The target is AlgF, an alginate biosynthesis protein from Pseudomonas aeruginosa. The site is a patch of strands and neighboring loops, and the binder is a nanobody.

Target sequence: DEGALYGPQAPKGSAFVRAYNAGNSELDVSVGSTSLNDVAPLGSSDFKFLPPGSYTAQVGQQSLPVKLDPDSYYTLVSQPGGKPQLVAEPPFKNKQKALVRVQNLSGSKLTLKTADGKTDVVKDVGPQSHGDREINPVKVNLALFDGSKKVSDLKPVTLARGEVVCLYVTGSGGKLAPVWVKRPVKAD

Starting nanobody: EVQLVESGGGLVQPGRSLTLSCAASGFTFSSYLMGWYRQAPGKQRELVAAIDNDLANYADSVKGRFTISRDNAKNSIYLQMNSLRPEDTALYYCAREHRVLPGVGEVWGQGTQVTVSS

Modelled complex:
Amino acid sequence: DEGALYGPQAPKGSAFVRAYNAGNSELDVSVGSTSLNDVAPLGSSDFKFLPPGSYTAQVGQQSLPVKLDPDSYYTLVSQPGGKPQLVAEPPFKNKQKALVRVQNLSGSKLTLKTADGKTDVVKDVGPQSHGDREINPVKVNLALFDGSKKVSDLKPVTLARGEVVCLYVTGSGGKLAPVWVKRPVKAD
Amino acid sequence: EVQLVESGGGLVQPGRSLTLSCAASGFTFSSYLMGWYRQAPGKQRELVAAIDNDLANYADSVKGRFTISRDNAKNSIYLQMNSLRPEDTALYYCAREHRVLPGVGEVWGQGTQVTVSS
């Protein structure tokens, strides 16, 4: 556990960055002097801190200009056939509830529903867009829908009090690659 | 035959207190989040307080004045309403909450009227 490396060791006002690899091979990422190497396919790195400011991030063989604000968390996303993207991850402070966040990096407008299709959880998330929904702490089966058509069943997810769980949706058409990525819960 | 039965409403003067009760039957009470909602005339029903075993949350307008509690042995929840104001006047409903969506009632009682007036 590297929680102590991110918390008490980070200088005040640091920015935080991690990588998400939607590709087929291991990914190396760097931002300034910070490296996020050997990120497995459909996996993410831990967050590392660095000074806020402007950088040119290297994401595998591609580069991405980024501006990182103080006290802010970001995920650099690499996906096949697309440009890398910087995704901001705003804080969630309600310690009695949980947050589901959909980061839709696909070309489809998607709604996150309960797997039976009866309840919209995060509605109408457009292409290259995002949406949030505060929910009860729960273990739940969810699915992605395009209109009334279920286009992806998702692995069951458990959300604890105060927890943020992000669904990163990459891919296109009938080959979406949705993956749950949890964000660390802040200490009380 | 899920049933929720509210009681304890009435007419009270501003600044006074009132306790509402809700008795539940027909389901495994301890497995569900429960809530109190209210609906003033001409307004939409709004969440007042919800409880998940020992943890409670409240609408901003009632924080510090209202307390929700539950007794799983009696299949009941309660709402202690202190420092009542005229704007608290409403029909108060007990509800069994949606498992996923907070503040969304699935099953409702008949309601009990609370009127706060001089």

Residues are numbered sequentially along each chain, not by an antibody scheme. All structures and effects come from computation, and none from experiment.

What does H98→S do in the nanobody's CDR3? It is computed to be unfavorable, so the starting design remains the current lead. H98 rests against target T119 and hydrogen-bonds to it, while serine keeps only the backbone hydrogen bond to target N136. New contacts elsewhere, including a salt bridge from binder D54 to target R161, apparently do not make up the loss.

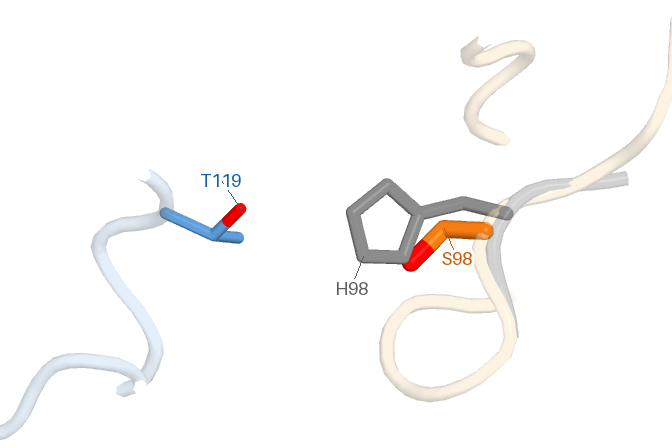
H98→S beside target T119, with the old side chain gray, the new one orange and target residues blue. Throughout, dashed lines are the polar contacts of just the one model drawn; the description keeps to bonds found in a majority of the models.

How does the larger side chain of V100→Y fare? It is predicted to destabilize the complex slightly and is dropped. Valine lies against target I135, whereas tyrosine reaches target T114, V140, N141 and L142, and both pair their backbone with that of target N136. Binder H98 loses target T119 and binder D52 loses its salt bridge to target R161, which may offset the ring's wider reach.

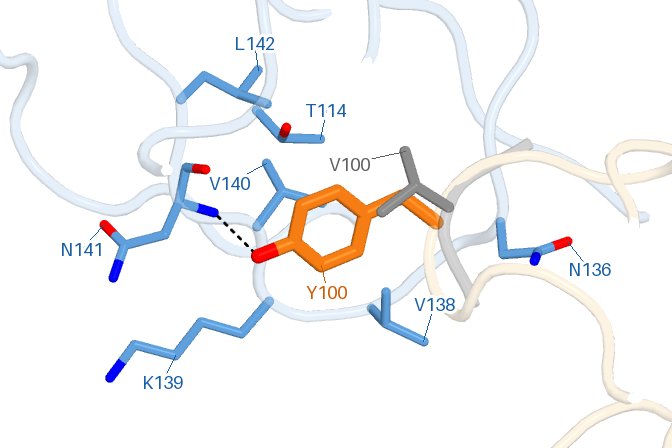
V100→Y with target T114, N136 and V138 through L142.

What about a charge at that position, V100→K? This is computed to be strongly unfavorable and is discarded. No reliable pose emerges, so the explanation is an inference: lysine probably suits the nonpolar surface around target I135 poorly.

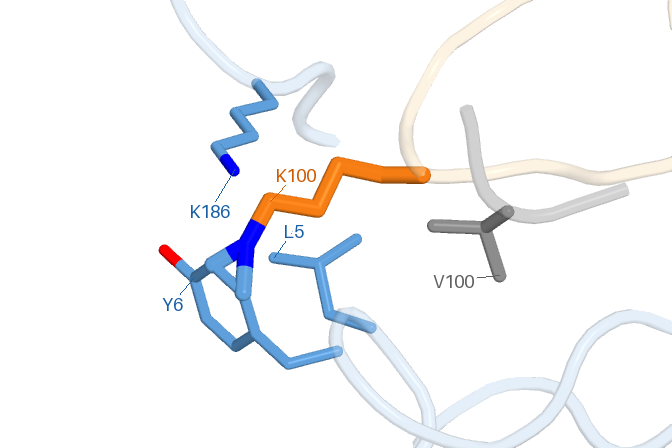
V100→K, with the old binder overlaid on the new pose and target L5, Y6 and K186 drawn.

What happens when V100→Y is paired with L101→S? The pair is predicted to destabilize the complex greatly, and the current lead stands. Binder L101 normally lies against target T119 and R133, but this variant cannot be placed with confidence. Since tyrosine alone costs little, losing leucine's nonpolar bulk is the likely cause, at least alongside Y100.

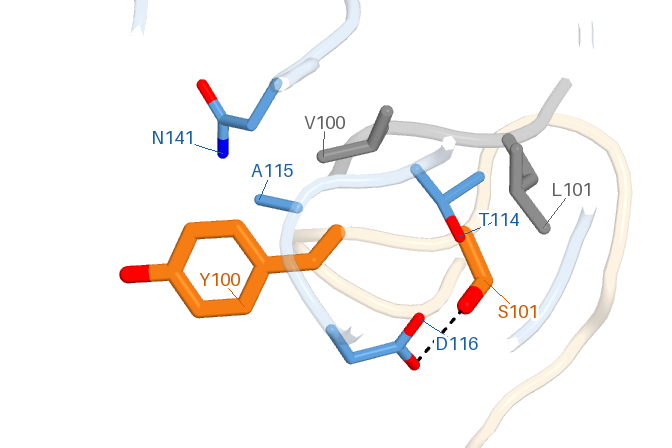
V100→Y and L101→S, with the old binder overlaid on the new pose and target T114, A115, D116 and N141 drawn.

How do L33→Y in CDR1 and R99→L in CDR3 work together? They are computed to be slightly favorable, and both enter the current lead. Tyrosine touches target N136 as leucine did. L99 keeps the backbone hydrogen bond to that residue and adds contact with target V138. This nonpolar contact may help, but the round cannot separate the two mutations.

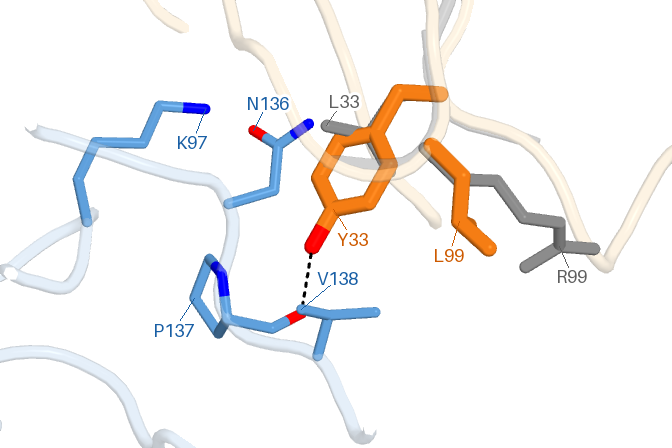
L33→Y and R99→L with target K97, N136, P137 and V138.

What follows from removing a CDR3 charge with E106→Q? The mutation is predicted to stabilize the complex and is carried forward. Neither side chain touches the target steadily, yet the pose shifts. Binder Y33 and D52 gain contact with target V138, and D52 hydrogen-bonds to the backbone of target K139. Meanwhile binder D52 and L55 leave target R161, and binder L99 leaves target V138. The benefit seems indirect, and the contacts do not reveal its cause.

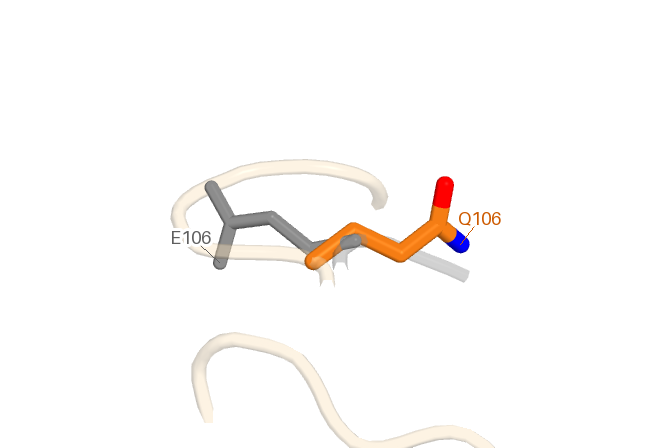
E106→Q, with the old binder overlaid on the new pose.

What is the effect of P102→N in CDR3? It is computed to be highly unfavorable and is not kept. Proline nestles among target K97, E134, I135 and N136, while asparagine yields no dependable pose. The ring probably supplies both a close fit and a restraint on the loop's shape.

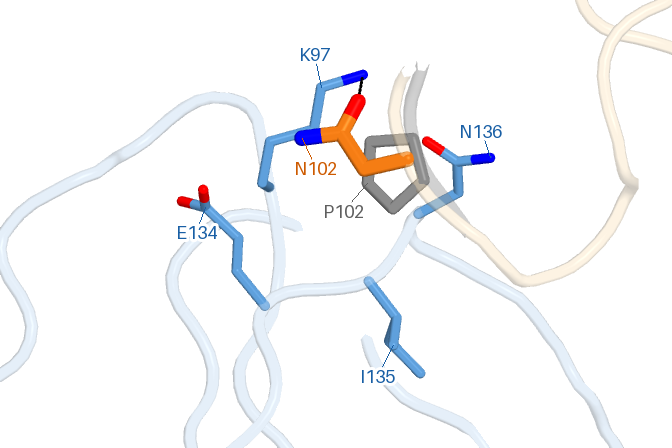
P102→N with target K97, E134, I135 and N136.

How does CDR2 respond to N57→W? The mutation is predicted to destabilize the complex greatly, so N57 stays. Asparagine sits against target P137 and R161. Tryptophan still touches target R161 and hydrogen-bonds to target Q96, but binder Y58 loses its backbone hydrogen bond to that arginine and binder D60 loses its salt bridge to it. The bulky ring may disrupt this polar network.

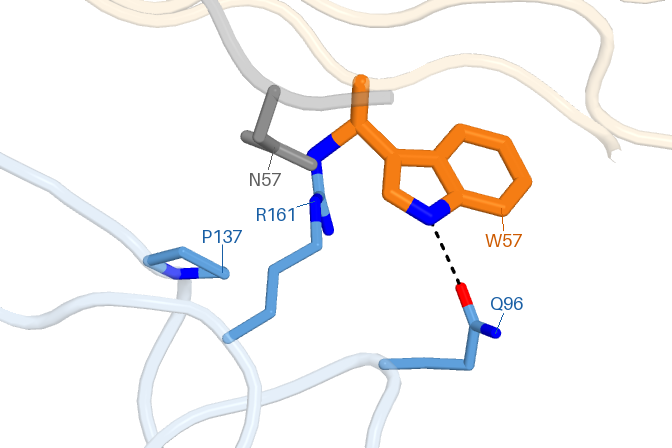
N57→W with target Q96, P137 and R161.

What does L99→N do? It is computed to be strongly unfavorable and is set aside. In the current lead, L99 meets the target only through a backbone hydrogen bond to target N136, so contacts do not explain why the variant has no trustworthy pose. A short polar side chain may alter CDR3's conformation in a way that leucine and arginine do not.

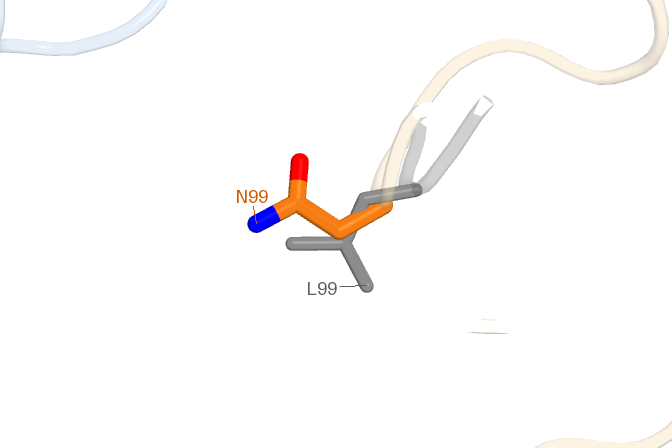
L99→N in close-up.

What comes of combining Y33→L with V104→K in CDR3? The pair is predicted to destabilize the complex and is not adopted. Leucine retains contact with target N136 but gives up tyrosine's contact with target V138 and its hydrogen bond to the backbone of target P137. Binder E97 also loses a hydrogen bond to target N136. Position 104 has no steady contact either way, and neither mutation can be blamed alone.

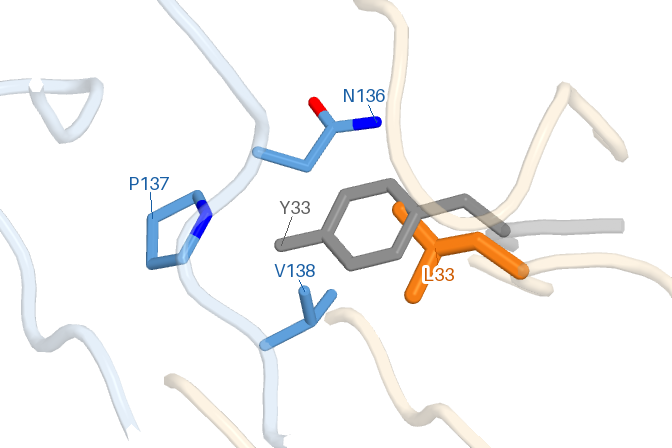
Y33→L with target N136, P137 and V138.

And if Y33→L comes with L99→R instead? This is computed to be slightly favorable and becomes the current lead, which now differs from the start only by E106→Q. L33 again touches just target N136, while R99 hydrogen-bonds to the backbone of target K139. Binder L55 takes over from D52 against target V138. That reversing an earlier gain now helps suggests these positions depend on the rest of the design.

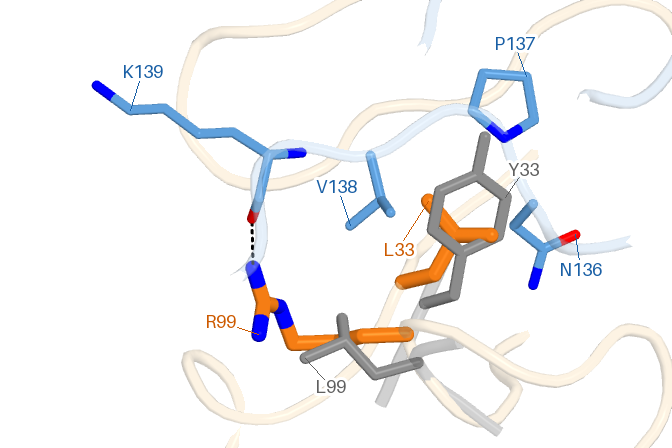
Y33→L and L99→R with target N136, P137, V138 and K139.

How does the polar swap L101→Q turn out? It is predicted to destabilize the complex severely, and leucine stays. Glutamine makes no lasting contact in place of leucine's with target T119 and R133, and the binder adopts a different pose. As with serine earlier, the inference is that a nonpolar side chain better suits the carbon-rich parts of those residues.

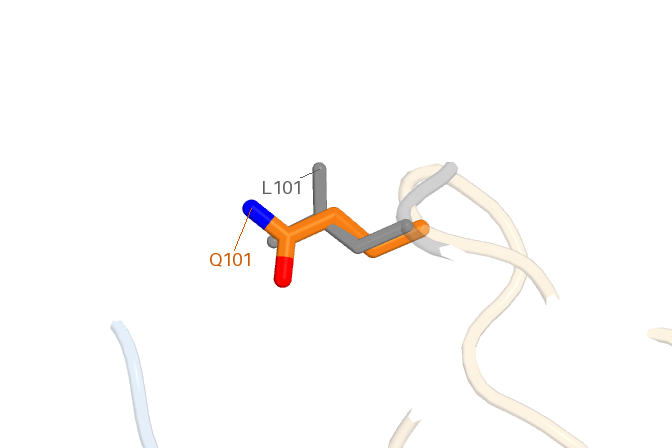
L101→Q, with the old binder overlaid on the new pose.

What do N57→D and V100→I do together? They are computed to be roughly neutral, leaving the current lead unchanged. Where N57 only grazes target P137 and R161, aspartate forms a salt bridge with the arginine. Isoleucine keeps valine's contacts with target I135 and N136 and adds target V140. Binder H98 loses its hold on target T119, however, so gains and losses may cancel.

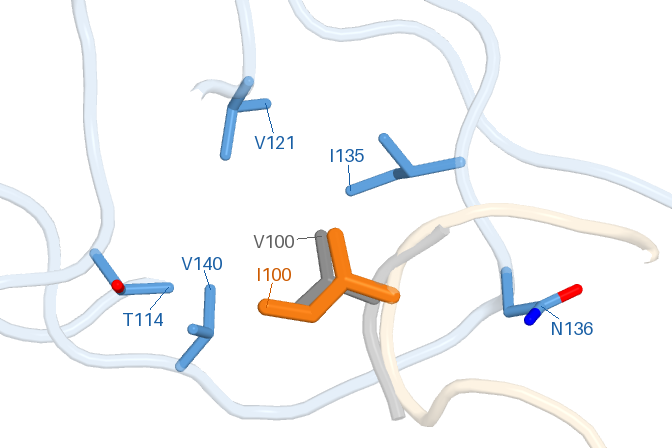
V100→I with target T114, V121, I135, N136 and V140.

What happens when L55→G removes a CDR2 side chain? Predicted stability is about the same, and the mutation is not taken up. Leucine's contact with target V138 disappears, while binder D54, V100 and L101 gain contacts with target K139, V140 and V121, respectively. Small adjustments seem to compensate.

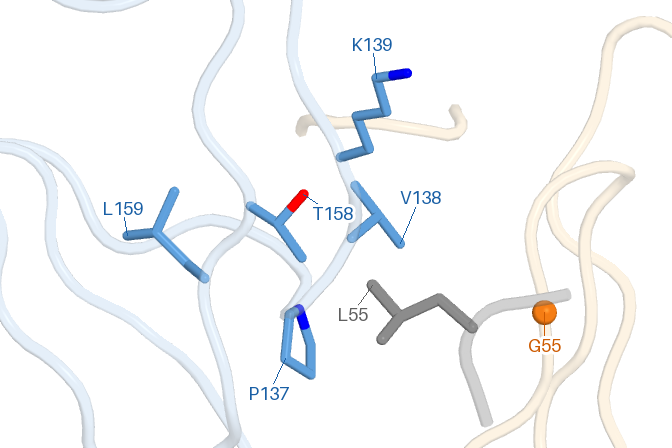
L55→G with target P137, V138, K139, T158 and L159.

How does V104→K fare on its own? It is predicted to stabilize the complex slightly and joins the current lead. Neither valine nor lysine holds a steady contact with the target, so the interface offers no explanation. Its earlier appearance in an unfavorable pair shows the risk of judging one mutation from a combined change.

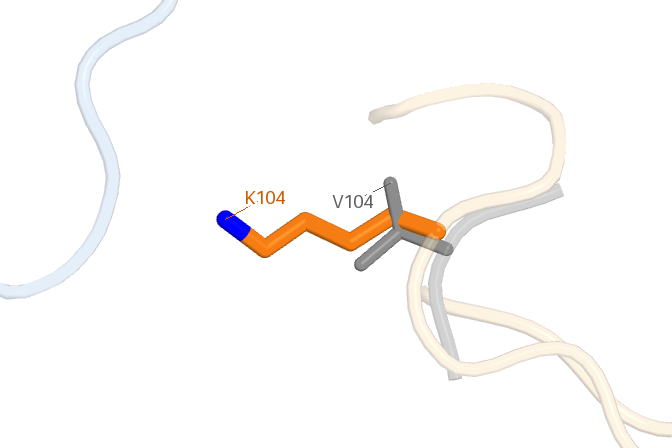
V104→K in close-up.

What does the change of branching in L55→I bring? It is computed to be about neutral, so leucine remains. Isoleucine touches target K139 as well as V138, and binder K63 gains a salt bridge to target D188, but binder H98 loses target T119. Together with the glycine result, this suggests a tolerant position.

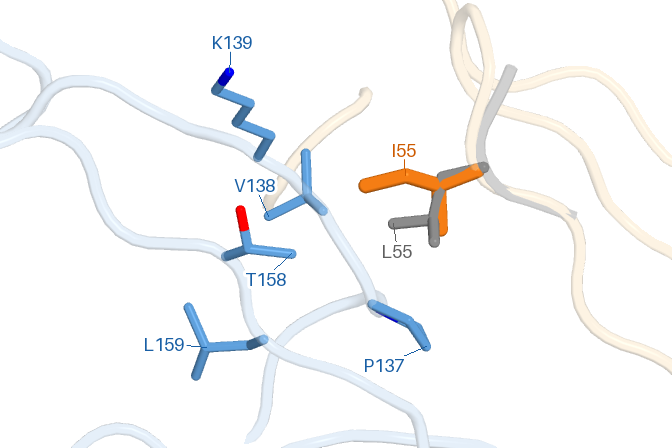
L55→I with target P137, V138, K139, T158 and L159.

The best design overall carries V104→K and E106→Q. It is computed to be far more favorable than the start, with moderate confidence in its predicted interface.

Final nanobody: EVQLVESGGGLVQPGRSLTLSCAASGFTFSSYLMGWYRQAPGKQRELVAAIDNDLANYADSVKGRFTISRDNAKNSIYLQMNSLRPEDTALYYCAREHRVLPGKGQVWGQGTQVTVSS

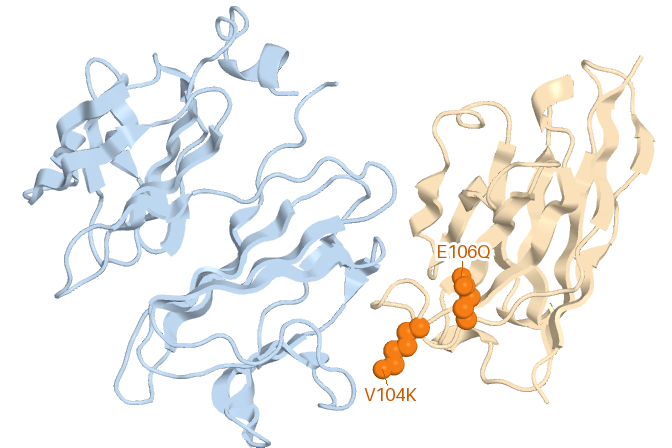
The final complex, with the target pale blue, the binder pale orange and the side chains that differ from the start as orange spheres.

Against this target, the predictions favor a CDR3 whose backbone hydrogen-bonds to target N136 and whose side chains fit around it. That means H98 against target T119, a compact nonpolar residue such as V100 against target I135, L101 across target T119 and R133, and P102 among target K97 and E134 through N136. Binder position 99 accepts arginine or leucine. At a second patch, a small polar residue at binder position 57, the Y58 backbone and D60 engage target R161, while binder position 55 tolerates variety.

Away from direct contact, the predictions prefer glutamine to glutamate at binder position 106 and, slightly, lysine to valine at 104. They disfavor serine at 98, asparagine at 99 or 102, lysine at 100, polar replacements at 101 and tryptophan at 57, and they do not reliably reward new contacts that come at the cost of existing ones.